Biochemist: A phenylalanine on one helix of the protein YciN lies nestled among the side chains of our nanobody binder.

The target is: MFMGQEDTRKEATAEEILTLANKMIKNDYEYMDGMKAESVTQNGEVLVFKGEFFLDDDGLPTPKTNAVFNMFKKVTTVLSKHYKLKE

The starting nanobody is: QVQLVESGGGLVQPGGSLRLSCAASGFTFSDNEMTWVRQAPGKGPEWIATILSDGSAYYDDSTKGRFTISRDNAKNTLYLQMTSLKPEDTALYYCAKMKDSLSPRADKGPYYRGPGTQVTVSS

Here is the predicted structure of the unmutated complex.
Amino acid sequence: MFMGQEDTRKEATAEEILTLANKMIKNDYEYMDGMKAESVTQNGEVLVFKGEFFLDDDGLPTPKTNAVFNMFKKVTTVLSKHYKLKE
Amino acid sequence: QVQLVESGGGLVQPGGSLRLSCAASGFTFSDNEMTWVRQAPGKGPEWIATILSDGSAYYDDSTKGRFTISRDNAKNTLYLQMTSLKPEDTALYYCAKMKDSLSPRADKGPYYRGPGTQVTVSS
């Protein structure tokens, strides 16, 4: 575990963080057409992304929805180590 | 056999709070994403939130931070904490689990769901 050291995370705007997130998403081998991070918020030390979730016609999650959630979790894990959202 | 049983609904005044529970059995709860959905009379179902196995949560914007999904993997229980309730939140609330063998490439997936718990927000 890498904790208890001074905070080395870079402050960044939402636009900067989303650009990095979408580069990671498009380059990931699990990318599916249309996956995109459209907004980001800060929840404690964790960045939380939102975007198109590909709900079905009944408004329910689909397998693609779950794929998006898992992609966003992957991006959150990486970027939260290095960036925090500028206040 | 997968079973989902919701509870905690009831009649509440606008501005009130409720905590819904969903008791799960018949599958490894801690390995599965879980979802809350609501349906008002005469309307289609409306996704509220999904929580991943590690507790990461995703929300539809319709509740604007008034609702919080959580889980207790030791108790096989899913929760929905609702605050600042409005008359438009009146609906049948149910939890759902997507069936296990689905590919992320599939367009749709069948769900296990419970019978739901009624939430009625009225003066």
């Amino acid at each position: 575990m890498f904790m208890g050291q001074e905070d080395t995370r870079k402050e960044a705007t939402a636009e900067e963080i989303l650009t990095l997130a979408n580069k990671m998403i498009k380059n990931d081998y699990e990318y599916m057409d249309g996956m995109k991070a459209e907004s980001v918020t800060q929840n404690g030390e964790v960045l939380v992304f939102k975007g198109e979730f590909f709900l079905d016609d009944d408004g329910l999650p689909t397998p693609k929805t779950n794929a998006v959630f898992n992609m966003f979790k992957k991006v959150t894990t990486v970027l939260s180590k290095h960036y925090k959202l500028k206040e | 056999q997968v079973q989902l049983v919701e509870s905690g609904g009831g009649l509440v005044q606008p501005g009130g709070s409720l905590r819904l529970s969903c008791a799960a059995s018949g599958f490894t709860f801690s390995d599965n994403e879980m979802t809350w959905v609501r349906q008002a009379p005469g309307k289609g179902p409306e996704w509220i939130a999904t929580i991943l196995s590690d507790g990461s949560a995703y929300y539809d914007d319709s509740t604007k931070g008034r609702f919080t999904i959580s889980r207790d993997n030791a108790k096989n229980t899913l929760y929905l904490q609702m605050t600042s309730l409005k008359p438009e939140d009146t609906a049948l609330y149910y939890c759902a689990k997507m069936k296990d063998s689905l590919s992320p490439r599939a367009d749709k997936g069948p769900y296990y769901r419970g019978p739901g718990t009624q939430v009625t927000v009225s003066s």

How should I read the outcomes?

Structural biologist: Every structure and effect on binding comes from computation, not experiment. Numbering runs sequentially along each chain, without an antibody scheme. Each step is compared with the parent sequence, the best design so far.

Biochemist: Binder Leu52 touches target Phe69, while binder Arg105 has no steady partner. How would you describe the impact of leucine 52 to serine with arginine 105 to leucine?

Structural biologist: Strongly negative, by prediction. No reliable complex emerges. Losing hydrophobic cover on Phe69 may matter, but either mutation could be responsible.

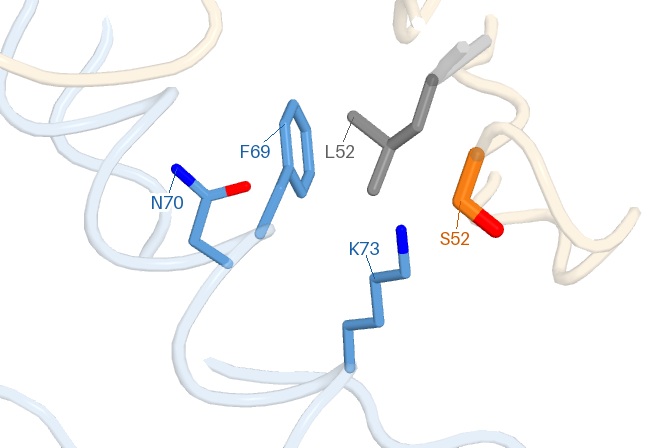
Leucine 52 to serine, old side chain gray and new orange, with target Phe69, Asn70 and Lys73 in blue. Only one of the repeated predictions is pictured each time, with dashes for its possible hydrogen bonds; some don't hold up in repeat predictions, and the text doesn't count them.

Biochemist: Binder Glu33, in CDR1, grazes target Asn66 and Asn70. Any penalty from glutamate 33 to glutamine?

Structural biologist: None; it's a predicted bonus, and joins the parent sequence. Gln33 hydrogen-bonds to Asn66, perhaps because an amide can donate as well as accept.

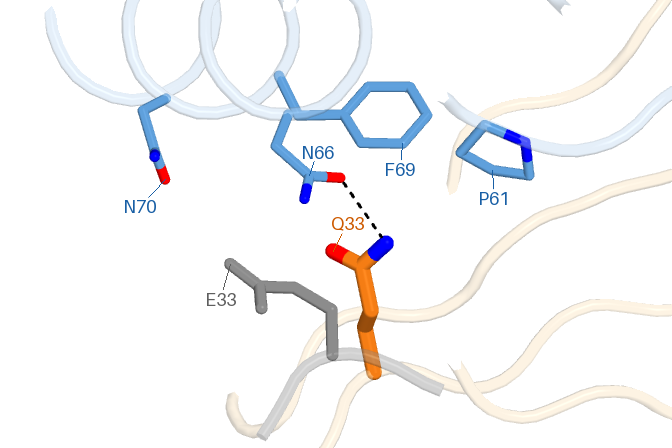
Glutamate 33 to glutamine, near target Asn66 and Asn70.

Biochemist: Replacing that partner of target Asn66, does the glutamine 33 to histidine variant hold on more tightly?

Structural biologist: Seemingly not; its modelled grip loosens. Histidine only brushes Asn66, and binder Tyr58 loses target Phe72. The ring probably cannot reproduce glutamine's bonding geometry.

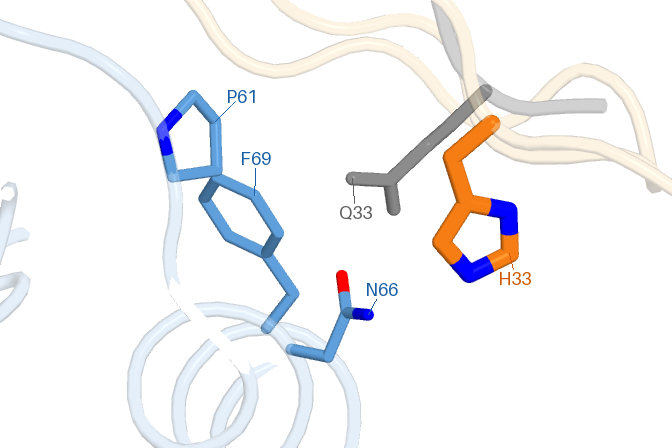
Glutamine 33 to histidine, near target Pro61, Asn66 and Phe69.

Biochemist: Binder Thr35 and Thr50 touch target Pro61 and Phe69, respectively. Good or bad: threonine 35 to isoleucine with threonine 50 to tyrosine?

Structural biologist: Very bad for predicted binding, with no dependable placement. Either larger side chain might crowd the interface.

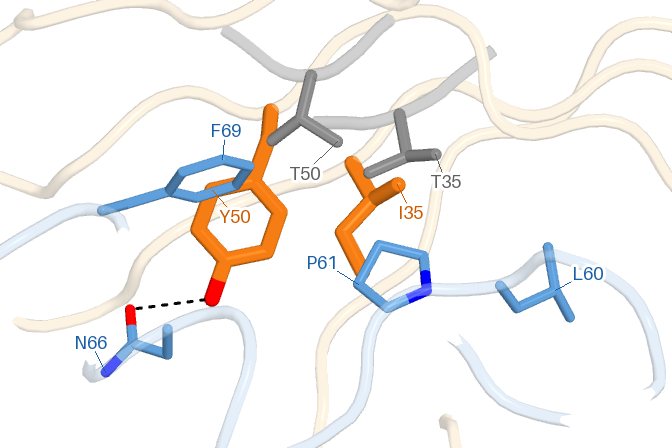
Threonine 35 to isoleucine and threonine 50 to tyrosine, near target Pro61 and Phe69.

Biochemist: In CDR3, Lys108 touches target Asp56 and pairs with Asp58; binder Tyr111 lies against target Leu60 and Pro61, hydrogen-bonding to the proline's backbone. With lysine 108 to glutamine and tyrosine 111 to leucine, is the complex more or less stable?

Structural biologist: Far less stable, as modelled. Gln108 has no steady contact, Leu111 keeps only Leu60, and the binder shifts. The lost salt bridge and hydrogen bond plausibly outweigh packing gained elsewhere.

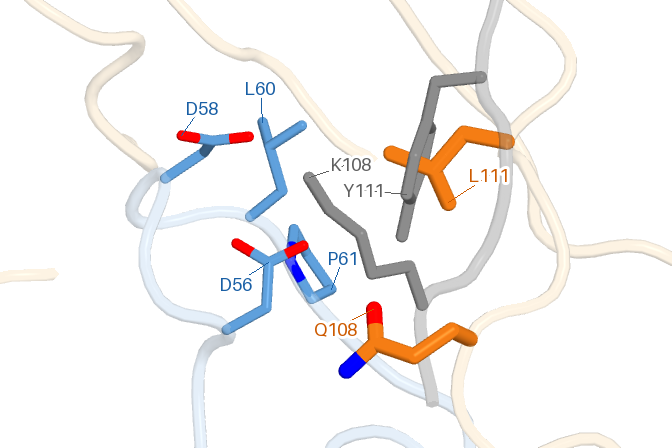
Lysine 108 to glutamine and tyrosine 111 to leucine, near target Asp56, Asp58, Leu60 and Pro61.

Biochemist: Binder Tyr58 rests on target Phe69 and Phe72, hydrogen-bonding to Phe69's backbone. What does tyrosine 58 to lysine do to affinity, alongside lysine 108 to arginine at that salt bridge?

Structural biologist: It lowers predicted affinity sharply, leaving no trustworthy arrangement. Arginine keeps the charge, so I suspect the lost ring, but neither mutation is isolated.

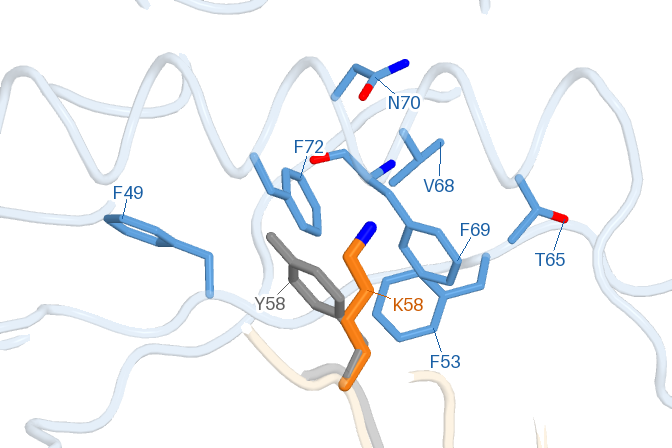
Tyrosine 58 to lysine, overlaid on the parent's pose near target Phe69 and Phe72.

Biochemist: Binder Thr50 meets target Phe69, and binder Gly109 skims target Pro63. Any penalty from threonine 50 to lysine with glycine 109 to tryptophan?

Structural biologist: Yes, a heavy computed penalty, and the binder's position becomes uncertain. Burying a charge or replacing a flexible glycine could each explain it.

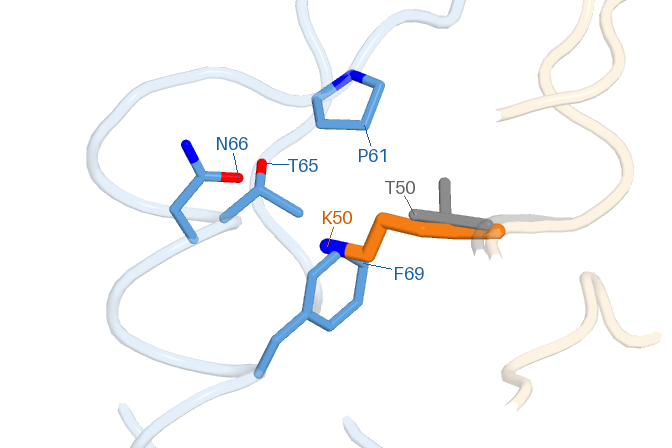
Threonine 50 to lysine, overlaid on the parent's pose near target Asn66 and Phe69.

Biochemist: CDR2's Asp54 forms a salt bridge with target Lys73. Does the aspartate 54 to serine variant hold tighter?

Structural biologist: Seemingly not; its predicted grip loosens greatly, with no convincing complex. As a lone mutation, it suggests that charge pair is an anchor.

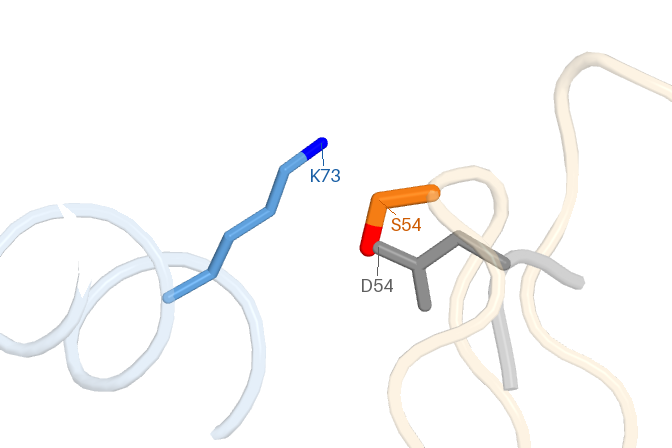
Aspartate 54 to serine, near target Lys73.

Biochemist: Back to binder Thr35, on target Pro61, and binder Tyr58, on the target's phenylalanines. Good or bad: threonine 35 to asparagine with tyrosine 58 to aspartate?

Structural biologist: Very bad, the prediction says, and no contacts can be trusted. A carboxylate probably suits that aromatic patch poorly, though the asparagine may contribute.

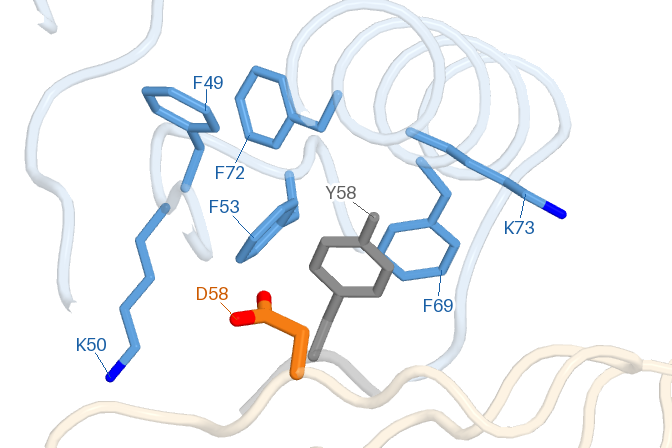
Tyrosine 58 to aspartate, overlaid on the parent's pose near target Phe69 and Phe72.

Biochemist: Binder Tyr111 bonds to target Pro61's backbone. Would tyrosine 111 to tryptophan make the complex more or less stable?

Structural biologist: Much less stable, by computation. Tryptophan still covers target Leu60 and Pro61, but the hydrogen bond goes, as does binder Lys108's packing against target Asp56. Tyrosine's hydroxyl appears important.

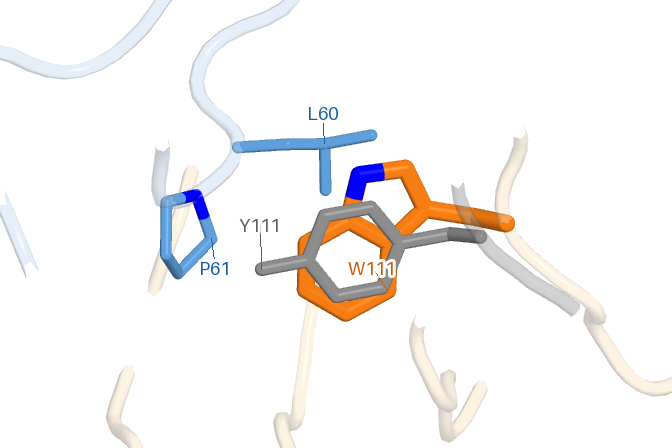
Tyrosine 111 to tryptophan, near target Leu60 and Pro61.

Biochemist: CDR2's Ser56 hardly reaches target Lys73. What does serine 56 to phenylalanine do to affinity?

Structural biologist: It raises predicted affinity and is carried forward. The ring contacts target Val46, Lys73 and Thr76, and binder Leu52 now meets Lys73 too. It likely buries nonpolar surface beyond serine's reach.

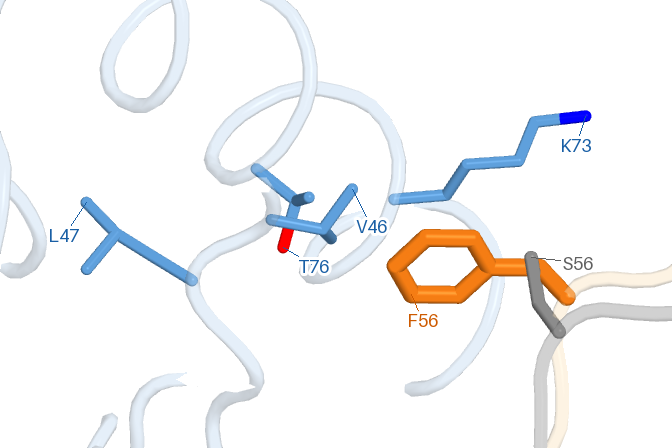
Serine 56 to phenylalanine, near target Val46, Lys73 and Thr76.

Biochemist: CDR3's Asp107 only grazes target Asp56 and Thr62. What is the impact of aspartate 107 to lysine?

Structural biologist: Negligible, the model suggests. Lysine grazes the same residues, probably too loosely for its charge to matter. The parent sequence stands.

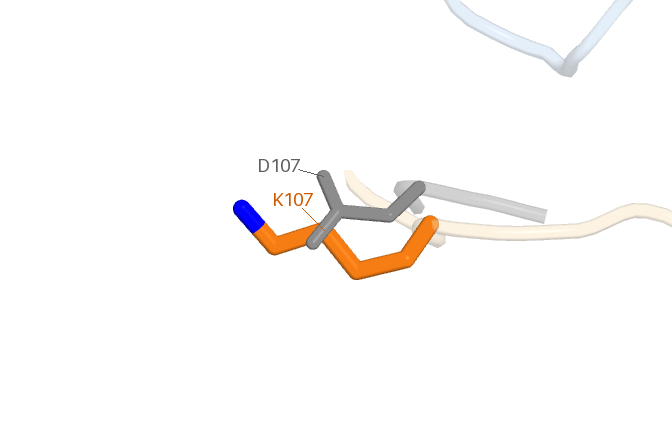
Aspartate 107 to lysine, with no target residue close enough to draw.

Biochemist: Binder Gln33 now both leans on and hydrogen-bonds to target Asn66. Any penalty from glutamine 33 to asparagine?

Structural biologist: Yes, a large predicted one. The bond survives, but that packing goes, along with binder Lys108's salt bridges to target Asp57 and Asp58. Perhaps the shorter amide reaches its partner only by straining the wider fit.

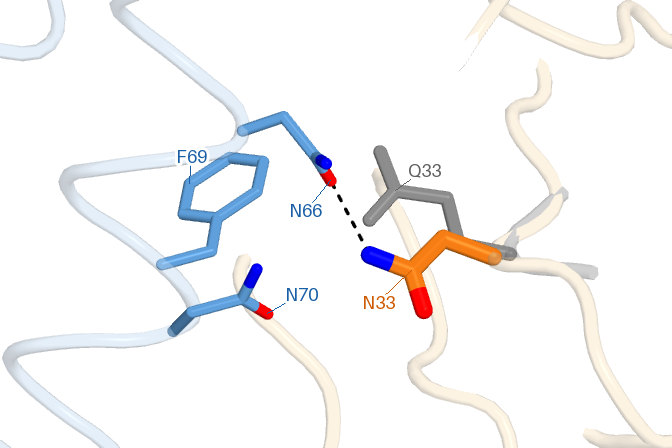
Glutamine 33 to asparagine, near target Asn66, Phe69 and Asn70.

Biochemist: Returning to the fringe by target Asp56 and Thr62, does the binder hold tighter with aspartate 107 to serine?

Structural biologist: Seemingly not; its computed grip stays similar, so aspartate remains. Serine finds no lasting partner, and binder Lys108 loses its bridge to target Asp57, which therefore looks dispensable.

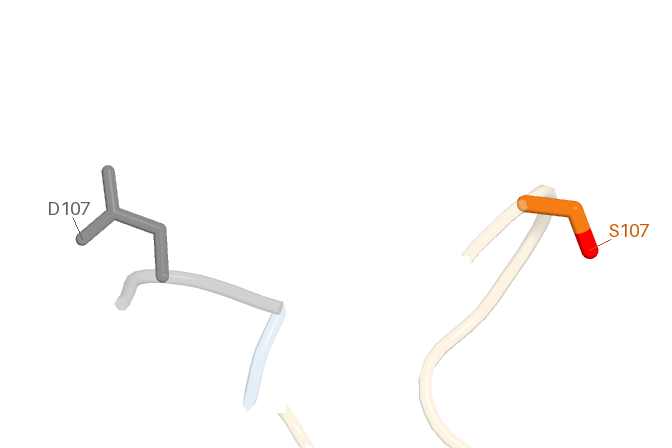
Aspartate 107 to serine, the parent overlaid on the new pose, with no target residue nearby.

Biochemist: Binder Asp54 pairs with target Lys73, and binder Ala106 touches target Pro63. Good or bad: aspartate 54 to tryptophan with alanine 106 to glutamine?

Structural biologist: Very bad for expected binding. Both still touch their partners, but the salt bridge disappears, binder Leu52 and Phe56 leave Lys73, and binder Tyr58 loses its hydrogen bond. That echoes serine at 54, although Gln106 may share the blame.

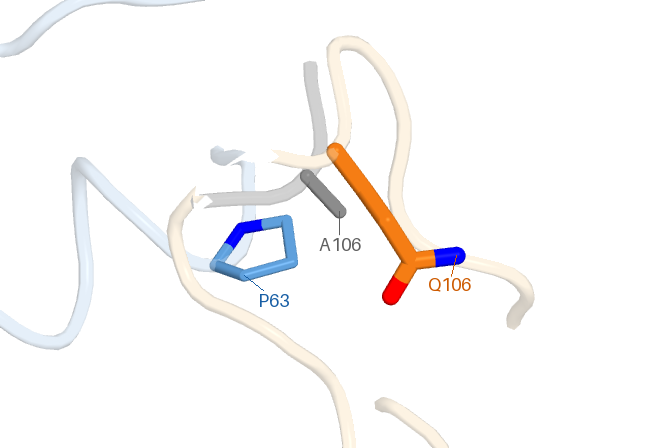
Alanine 106 to glutamine, near target Pro63.

Biochemist: CDR3's Pro104 touches target Met32 and bonds backbone to backbone with target Lys64; binder Pro110 has no steady contact. More or less stable with proline 104 to arginine and proline 110 to lysine?

Structural biologist: More stable, by prediction, and both enter the parent sequence. Arg104 keeps Met32 but loses the backbone bond. Binder Gln33 switches to bonding target Asn70 and Asn66's backbone, binder Trp47 gains target Leu60, and binder Tyr58 loses its hydrogen bond. Removing prolines may let the loop resettle, but I cannot credit either alone.

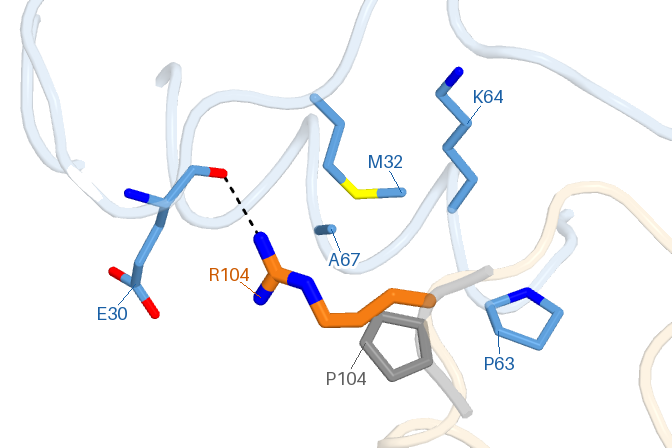
Proline 104 to arginine, near target Glu30, Met32 and Lys64.

Biochemist: With that arginine against target Met32, what does arginine 104 to asparagine do to affinity?

Structural biologist: Nothing meaningful; predicted affinity holds steady, and arginine stays. Asparagine loses Met32, suggesting that contact adds little.

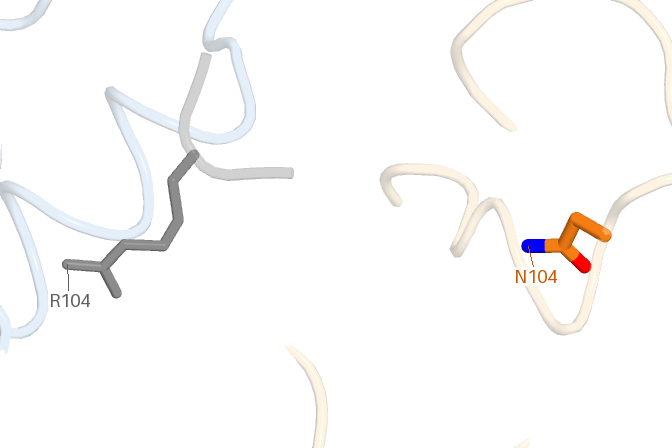
Arginine 104 to asparagine, the parent overlaid on the new pose, with no target residue nearby.

Biochemist: Binder Ser101 brushes target Pro63 and Asn66. How would you describe the impact of serine 101 to aspartate?

Structural biologist: Negligible, as computed, so it is not kept. Aspartate makes no steady contact, and contacts elsewhere reshuffle without apparent net benefit.

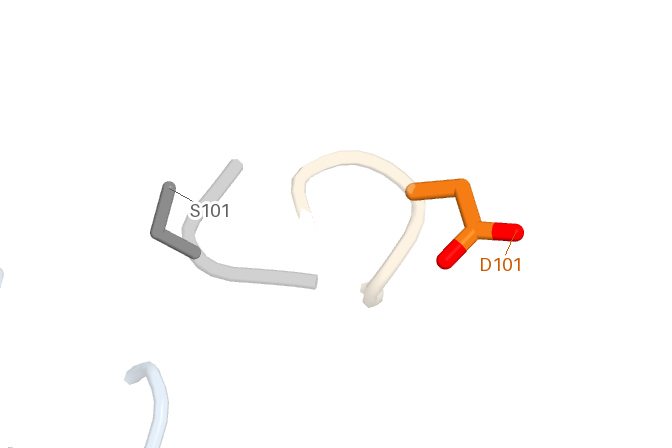
Serine 101 to aspartate, the parent overlaid on the new pose, with no target residue nearby.

Biochemist: Which design comes out best?

Structural biologist: The one combining glutamate 33 to glutamine, serine 56 to phenylalanine, proline 104 to arginine and proline 110 to lysine. It is predicted to bind far better than the start, with a confidently modelled interface.

Its sequence is: QVQLVESGGGLVQPGGSLRLSCAASGFTFSDNQMTWVRQAPGKGPEWIATILSDGFAYYDDSTKGRFTISRDNAKNTLYLQMTSLKPEDTALYYCAKMKDSLSRRADKGKYYRGPGTQVTVSS

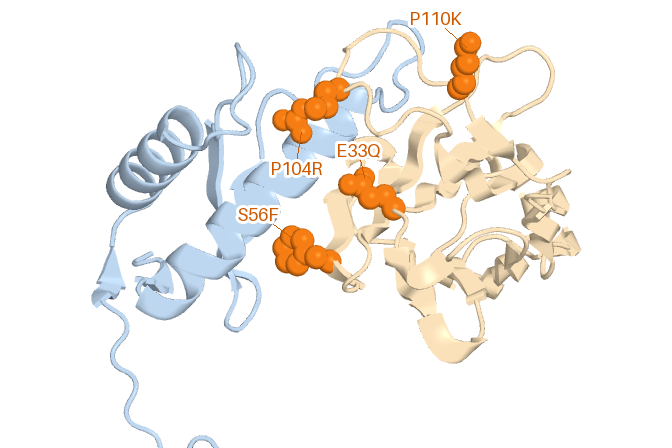
The final complex, target pale blue and binder pale orange, with side chains that differ from the start as orange spheres.

Biochemist: So what does this target want from a binder?

Structural biologist: The predictions favor hydrophobic cover held by polar anchors. Binder Trp47, Thr50, Leu52 and Tyr58 surround target Phe69, while a phenylalanine at binder position 56 extends the cover to target Val46, Val48 and Thr76.

For anchors, they favor an acid at 54 facing target Lys73, glutamine at 33 facing target Asn66 and Asn70, and tyrosine at 111 bonding to target Pro61's backbone. Binder Lys108 complements target Asp56 and Asp58, though it is never mutated alone. Replacing the CDR3 prolines together helps, and positions 101, 107 and, afterwards, 104 tolerate the substitutions tried.

They disfavor removing the acid at 54, histidine or asparagine at 33, and tryptophan at 111. Larger residues at 35 and 50, or a charge at 58, also look risky, although that evidence comes only from paired mutations.